Interviewer: One glutamate stands out on YybR, a putative HTH-type transcriptional regulator: it sits on a helix, ringed by hydrogen bonds from a nanobody loop.

The target sequence is MKPNTDIICVKSLKKIMEIFGGKWSFLIMGELHDGAKRFNEMNRNLGISTKALSDALKSLEANGIITRTVYPTSPVTVEYSLTEKGRDFEQVFIEMRNWGMKWLKNDI

The starting nanobody is QVQLQESGGGLVQAGGSLRLSCAASERTLSRYTMGWFRQGPGKEREFAAAISPLGFFIYYADSVKGRFTISRDNDKNTVYLQMNSLKPDDTAVYYCAAFDPLRSGSVRSPSSVQYWGQGTQVTVSS

Predicted structure:
């Protein structure tokens, strides 16, 4: 009988790839770590196209990594921020950095 | 409920160094982004530095970049601020801060802080 753990591991990996399969997801999460930001602020800081940023934000929101908050100001203010689920990803960032420093040191 | 206690403040000559410590006795700090704010005479409380729970994300106010280093030791439940090349303008009460884990606001804003320490005086003489 095949272990149930193998099936759960593959399903988890597929879900993770759905969330983070876009090119910019991790950079957006890093940008939001110090606090909520508006679209144009992130766009300016990351230097990516408005379409790429918009698509990545929609995906991260749909997966519960970020939240989009509308404030009733004049004009209306929209901010994006990390959820607790999003902030909990920090250990993964550390391991990614460690791997990158080991294997990509001369490319950075 | 988190009770934060700073130590290491005091009087130092310009160009000197001090190391501040912040510890909690009743609750682990390891899930909190932690920071330091300072309030100089006649000034508002202003951001100095912050560090994420595992130390991957670190932020500094422009006025302290290159001179101050924030660090943490989660095993000792302690956060540090190493302050080098001190200037008279660094004279302030320094407050340890634990940020709300559910915050949407910036670590640079005092309104994002959930728990404040009592503060420790740093005085830099010329």
């Amino acid at each position: 009988m095949k272990p149930n753990t193998d099936i759960i591991c593959v399903k988890s990996l597929k879900k993770i790839m759905e969330i983070f399969g876009g090119k910019w997801s991790f950079l957006i999460m890093g940008e939001l770590h110090d606090g909520a930001k508006r679209f144009n602020e992130m766009n300016r800081n990351l230097g990516i196209s408005t379409k790429a940023l918009s698509d990545a934000l929609k995906s991260l929101e749909a997966n519960g990594i970020i939240t989009r908050t509308v404030y009733p100001t004049s004009p209306v203010t929209v901010e994006y921020s990390l959820t607790e689920k999003g902030r909990d990803f920090e250990q993964v960032f550390i391991e990614m950095r460690n791997w990158g420093m080991k294997w990509l040191k001369n490319d950075i | 409920q988190v009770q934060l206690q700073e130590s290491g403040g005091g009087l130092v000559q310009a160009g000197g160094s001090l190391r501040l410590s912040c510890a909690a006795s009743e609750r682990t700090l390891s899930r909190y982004t932690m920071g330091w704010f300072r309030q100089g005479p006649g000034k508002e409380r202003e951001f100095a530095a912050a560090i994420s729970p595992l130390g991957f994300f670190i932020y500094y106010a422009d006025s302290v970049k290159g001179r101050f280093t924030i660090s943490r030791d989660n095993d000792k439940n302690t956060v540090y601020l190493q302050m080098n090349s001190l200037k008279p303008d660094d004279t302030a009460v320094y407050y340890c801060a634990a940020f709300d884990p559910l915050r949407s606001g910036s670590v640079r804003s005092p309104s994002s802080v959930q728990y404040w320490g009592q503060g420790t005086q740093v005085t830099v003489s010329s």

Numbering is sequential along each chain, not an antibody scheme. How do they meet?

Designer: That glutamate is target E90, held by the binder's CDR2. CDR3 reaches the target loop around D34 and A36. All structures here are computed, and every outcome comes from comparing predicted interfaces, not from measurement. The baseline is the best design so far.

Interviewer: What does L54D+G55L+R103K do?

Designer: In CDR2, L54 and G55 give backbone hydrogen bonds to target E90, and L54 rests against target E90, Q91 and I94. CDR3's R103 hydrogen-bonds to target H33 and R87. The mutant comes out behind in the prediction, with no reliable pose. An aspartate beside E90 may be repelled, but the three mutations cannot be separated.

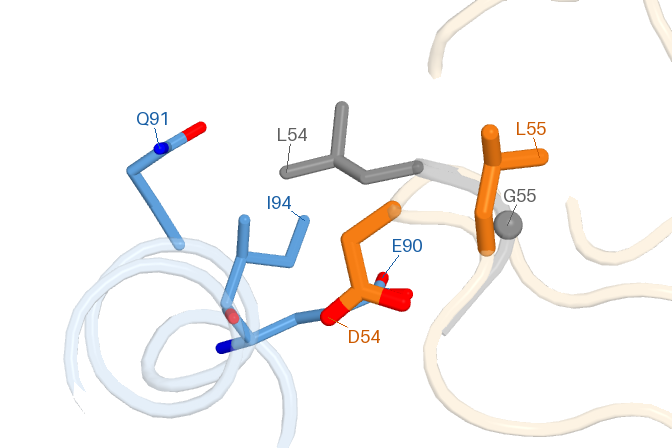
L54D and G55L overlaid on the baseline pose near target E90, Q91 and I94, with old side chains gray, new ones orange and target residues blue. Only one of the repeated predictions is pictured each time, with dashes for its possible hydrogen bonds; the text goes by what most predictions agree on, which may be fewer bonds.

Interviewer: And R31Y+F57T+Y59K?

Designer: CDR1's R31 forms a salt bridge with target E84. In CDR2, F57 lies against target G30, H33, E90 and F93, and Y59 hydrogen-bonds to target D34's backbone. Predicted affinity is lower, and the binder's placement is uncertain. Removing two aromatic rings and a charge pair together probably costs too much.

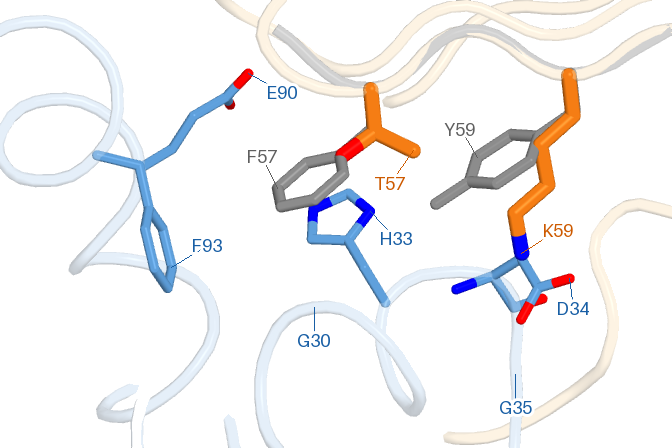
F57T and Y59K overlaid on the baseline pose near target G30, H33, D34 and F93.

Interviewer: How about L54M+Y59L?

Designer: L54 covers target Q91 and I94, while Y59 leans on target D34. This mutant scores below the baseline and finds no dependable pose. Both replacements are hydrophobic, but methionine is more flexible than leucine, and leucine lacks tyrosine's hydroxyl; either could matter.

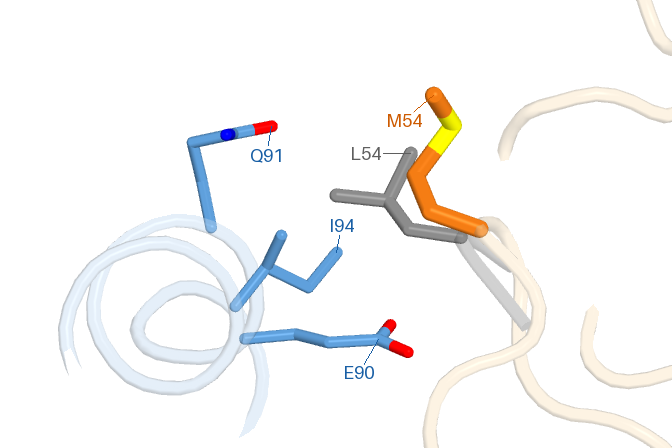
L54M overlaid on the baseline pose beside target E90, Q91 and I94.

Interviewer: What happens with P53L+F99H+S109Y?

Designer: CDR2's P53 only grazes target E90, and CDR3's F99 and S109 make no lasting contact. Predicted binding is stronger, so this becomes the baseline. L53 now meets target R87, H99 brushes target D34, and Y109 hydrogen-bonds to target E41. Binder T33 and S52 gain contacts with target H33, while Y59 and R103 each lose a hydrogen bond. Longer side chains at 53 and 109 plausibly extend the interface, though no single mutation can take the credit.

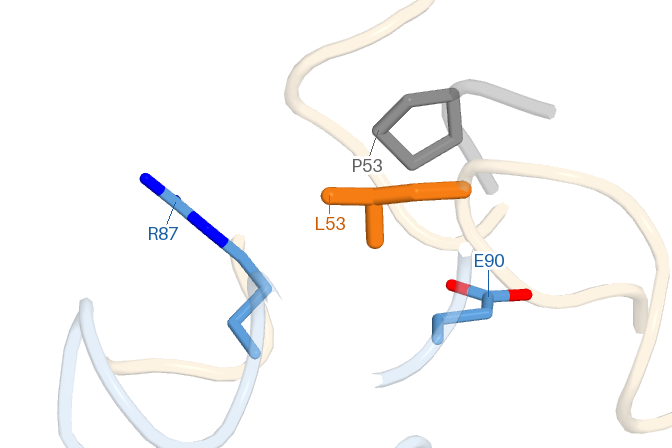
P53L beside target R87 and E90.

Interviewer: What about G105S alone?

Designer: G105, in CDR3, forms a backbone-to-backbone hydrogen bond with target A36. Computed binding goes down sharply, and no trustworthy pose remains. Glycine allows backbone angles that other residues resist, and this loop may need them.

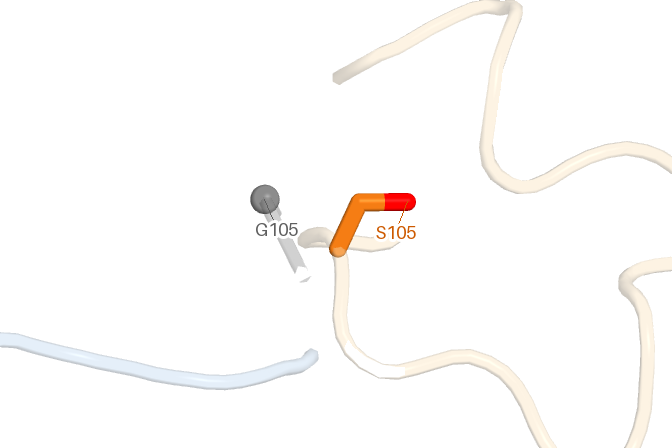
G105S, with no target residue close enough to be drawn.

Interviewer: How does G55H+F57P+V107N fare?

Designer: G55 bonds to target E90, and F57 now sits among target F26, M29, G30, H33 and F93. CDR3's V107 touches target D34 and pairs with its backbone. The mutant comes out far behind in the prediction, without a settled pose. Proline removes the ring and constrains the backbone, and histidine may crowd the turn, but neither is isolated here.

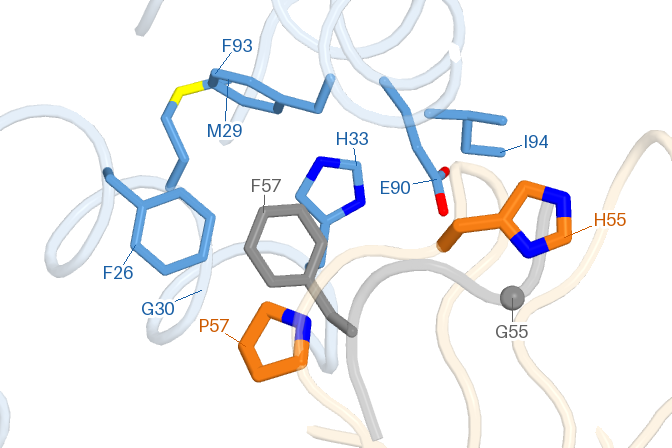
F57P and G55H overlaid on the baseline pose near target F26, M29, H33, E90 and F93.

Interviewer: And V107I?

Designer: V107 has that backbone bond and a close contact with target D34. Predicted affinity is essentially unchanged, and the baseline stays. Isoleucine keeps both contacts, presumably because it branches like valine and its extra carbon finds little to do.

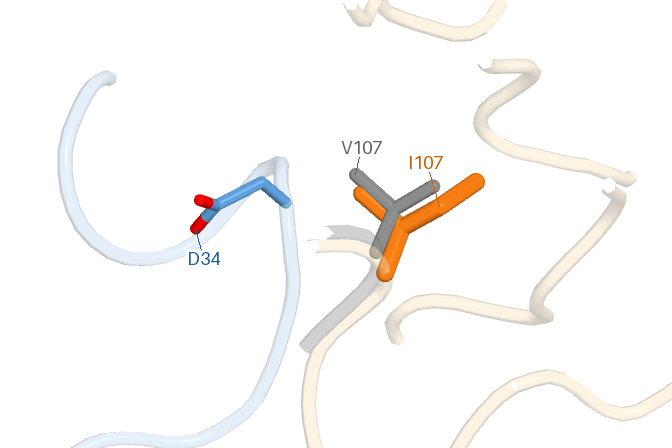
V107I beside target D34.

Interviewer: What comes of T33I+S52L+G55L?

Designer: The binder's T33, in CDR1, hydrogen-bonds to target H33's backbone and touches target D34. S52 contacts target H33 and, like G55, bonds to target E90. Predicted binding is much weaker, with no convincing placement. Leucine cannot replace serine's hydroxyl, and two bulky residues may disrupt the loop around E90, although the blame cannot be divided.

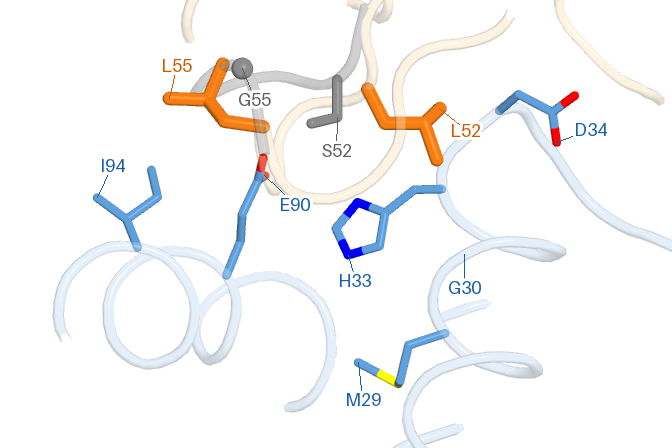
S52L and G55L overlaid on the baseline pose near target H33, D34, E90 and I94.

Interviewer: What about S106P?

Designer: S106, in CDR3, hydrogen-bonds to both the backbone and side chain of target D34. The mutant scores far below the baseline, and its pose is unresolved. Proline has neither a hydroxyl nor a backbone NH, and its rigidity probably distorts this stretch.

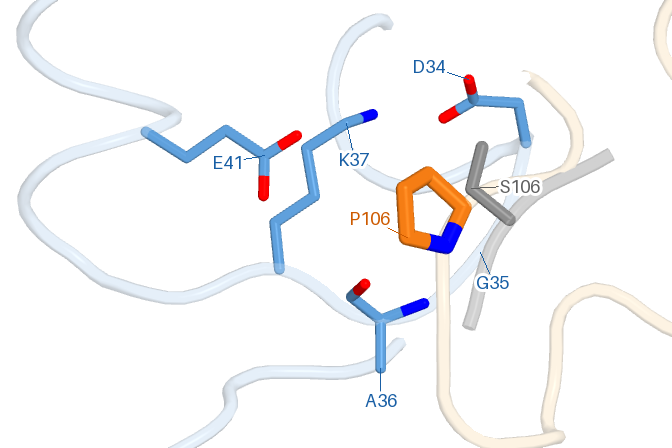
S106P near target D34, G35, A36, K37 and E41.

Interviewer: And T33I by itself?

Designer: The threonine offers its hydrogen bond to target H33 and its contact with target D34. Computed binding goes up, and the mutation is carried forward. I33 gives up the bond but stays against D34. Binder Y59 regains its bond to D34's backbone and meets target H33, while F57 trades target M29 for E90 and L102 leaves target L82 and T83. A nonpolar side chain here may let CDR2 seat better.

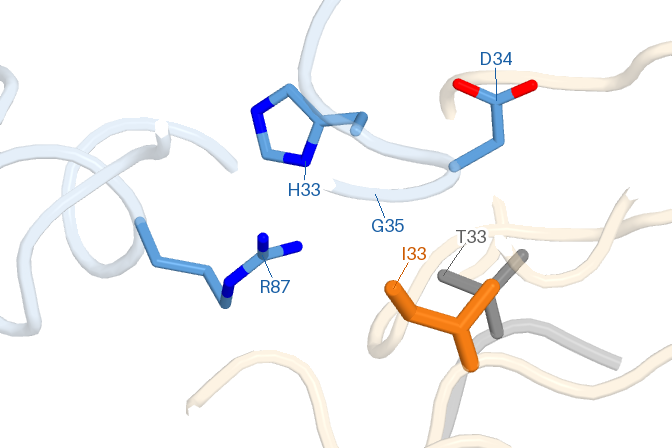
T33I near target H33, D34, G35 and R87.

Interviewer: Where does Y59V+S104Y land?

Designer: Y59 now bonds to the backbones of target G30 and D34 and lies against H33 and D34. CDR3's S104 touches target Y71 and hydrogen-bonds to target E79, both on strands. Predicted affinity is much lower, with no credible pose. Valine cannot make tyrosine's bonds, and a ring at 104 may not fit; either could be responsible.

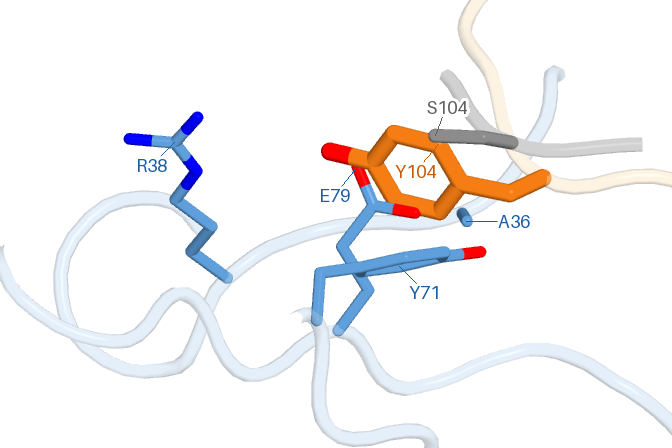
S104Y overlaid on the baseline pose near target A36, R38, Y71 and E79.

Interviewer: And Y59H+S104Y+V107Y?

Designer: Y59 and S104 start with those same contacts, and V107 pairs with target D34. This mutant falls far behind in the prediction and cannot be placed reliably. Histidine is aromatic but shorter than tyrosine, and two new rings may crowd CDR3. S104Y appears in both mutants, so histidine's own effect stays unclear.

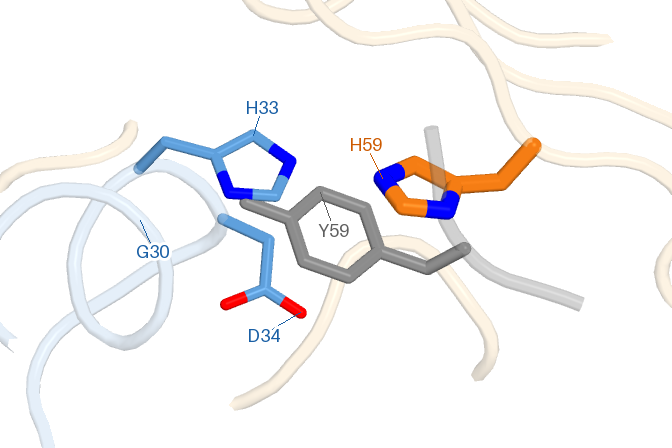
Y59H near target G30, H33 and D34.

Interviewer: What does V107T+Y109V change?

Designer: V107 rests on target D34, and Y109 hydrogen-bonds to target E41. Predicted binding is weaker. T107 keeps the backbone pairing and adds a bond to D34's backbone, but binder S106 loses one there, and V109 makes no stable contact. Losing the reach to E41 is a plausible cause, though threonine may contribute.

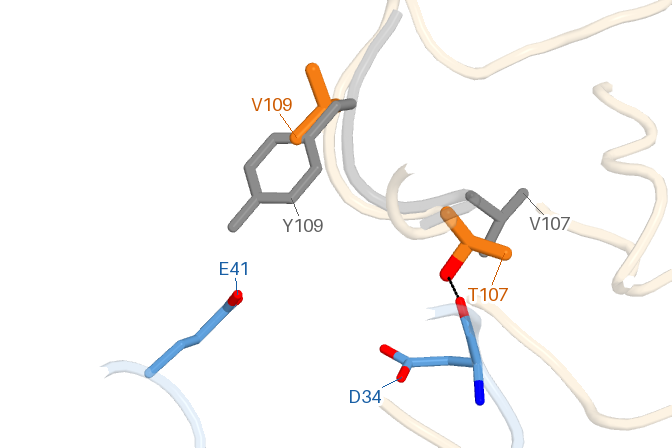
V107T and Y109V with target D34 and E41.

Interviewer: How about F57K?

Designer: F57 fills the space among target G30, H33, E90 and F93. Computed binding goes down steeply, leaving no clear pose. Lysine might seem suited to the nearby glutamate, but this patch apparently needs a broad nonpolar ring more than a charge.

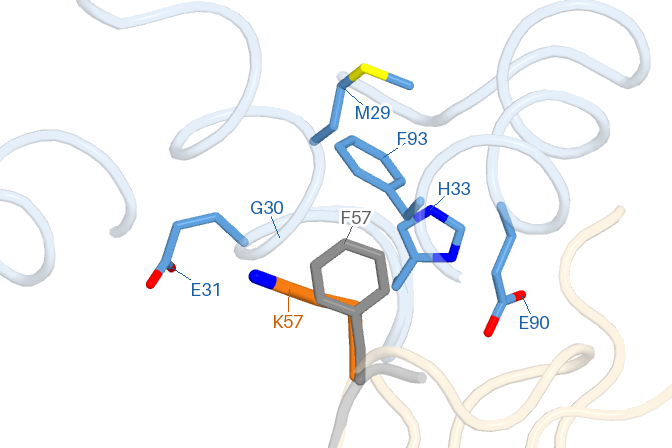
F57K overlaid on the baseline pose near target G30, E31, H33, E90 and F93.

Interviewer: And G55R?

Designer: G55 contacts target E90 through its backbone. The mutant scores well below the baseline, a large drop, and its position is uncertain. Leucine, histidine and arginine here all appear in losing mutants, and this one isolates the position. The turn probably depends on glycine's small size or flexibility.

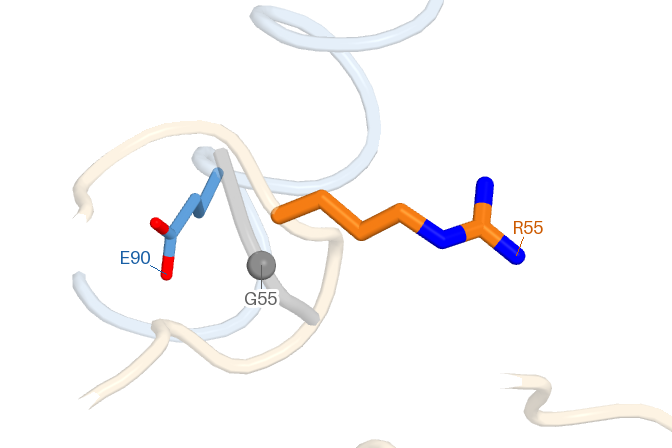
G55R beside target E90.

Interviewer: What about L54K+G105S?

Designer: L54 lies across target E90, Q91 and I94, and G105's backbone now bonds to target A36 and E79. Predicted affinity is far lower, with no firm pose. G105S already causes a large drop alone, so this says little about lysine at 54.

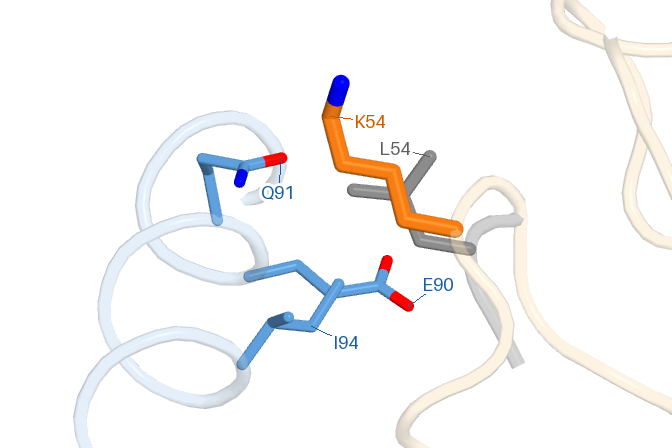
L54K near target E90, Q91 and I94.

Interviewer: And L102D+V107I?

Designer: CDR3's L102 has no consistent target contact in this baseline, and V107 pairs with target D34. The mutant comes out ahead in the prediction and becomes the baseline. D102 forms a salt bridge with target R87. I107 keeps only the backbone pairing, and binder S106 rests on D34 while losing its bond to that backbone. The new charge pair is the likelier cause, since V107I alone is neutral, albeit on an earlier baseline.

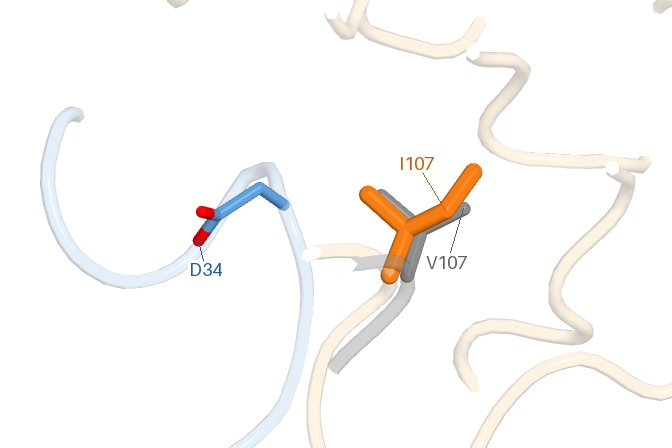
V107I beside target D34.

Interviewer: Which design is best overall?

Designer: The one carrying T33I+P53L+F99H+L102D+V107I+S109Y. It scores far above the start, and its interface is predicted with confidence.

Its sequence is QVQLQESGGGLVQAGGSLRLSCAASERTLSRYIMGWFRQGPGKEREFAAAISLLGFFIYYADSVKGRFTISRDNDKNTVYLQMNSLKPDDTAVYYCAAHDPDRSGSIRYPSSVQYWGQGTQVTVSS

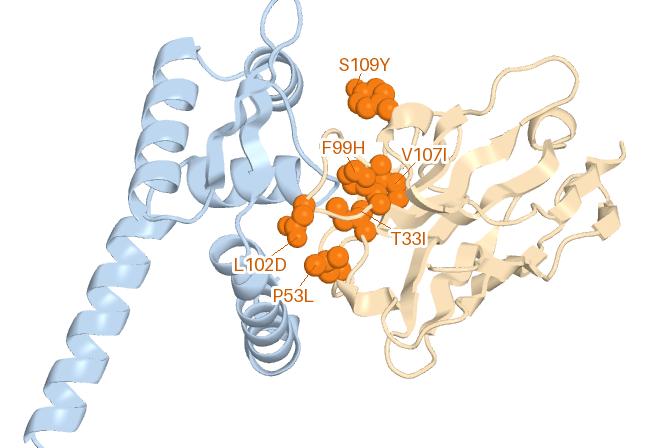
The final complex, with the target pale blue, the binder pale orange and side chains that differ from the start as orange spheres.

Interviewer: So what does this target want from a binder?

Designer: The predictions favor a CDR2 that surrounds target E90 with hydrogen bonds, from S52 and the backbones of L54, G55 and F56. Nonpolar L54, F56 and F57 cover the helical surface around target F93 and I94, and Y59 reaches the backbones of target G30 and D34. Along target D34 to A36, they favor small CDR3 residues, S104, G105 and S106, followed by valine or isoleucine at 107, with isoleucine at binder position 33 alongside. At the edges, an acid at 102 facing target R87 and a tyrosine at 109 reaching target E41 look helpful, though neither is isolated.

The clearest things to avoid are replacing the glycines at 55 and 105, putting proline at 106 and trading the ring at 57 for a charge. Changes at 54, 59 and 104 also fare poorly in the predictions, but only in combinations.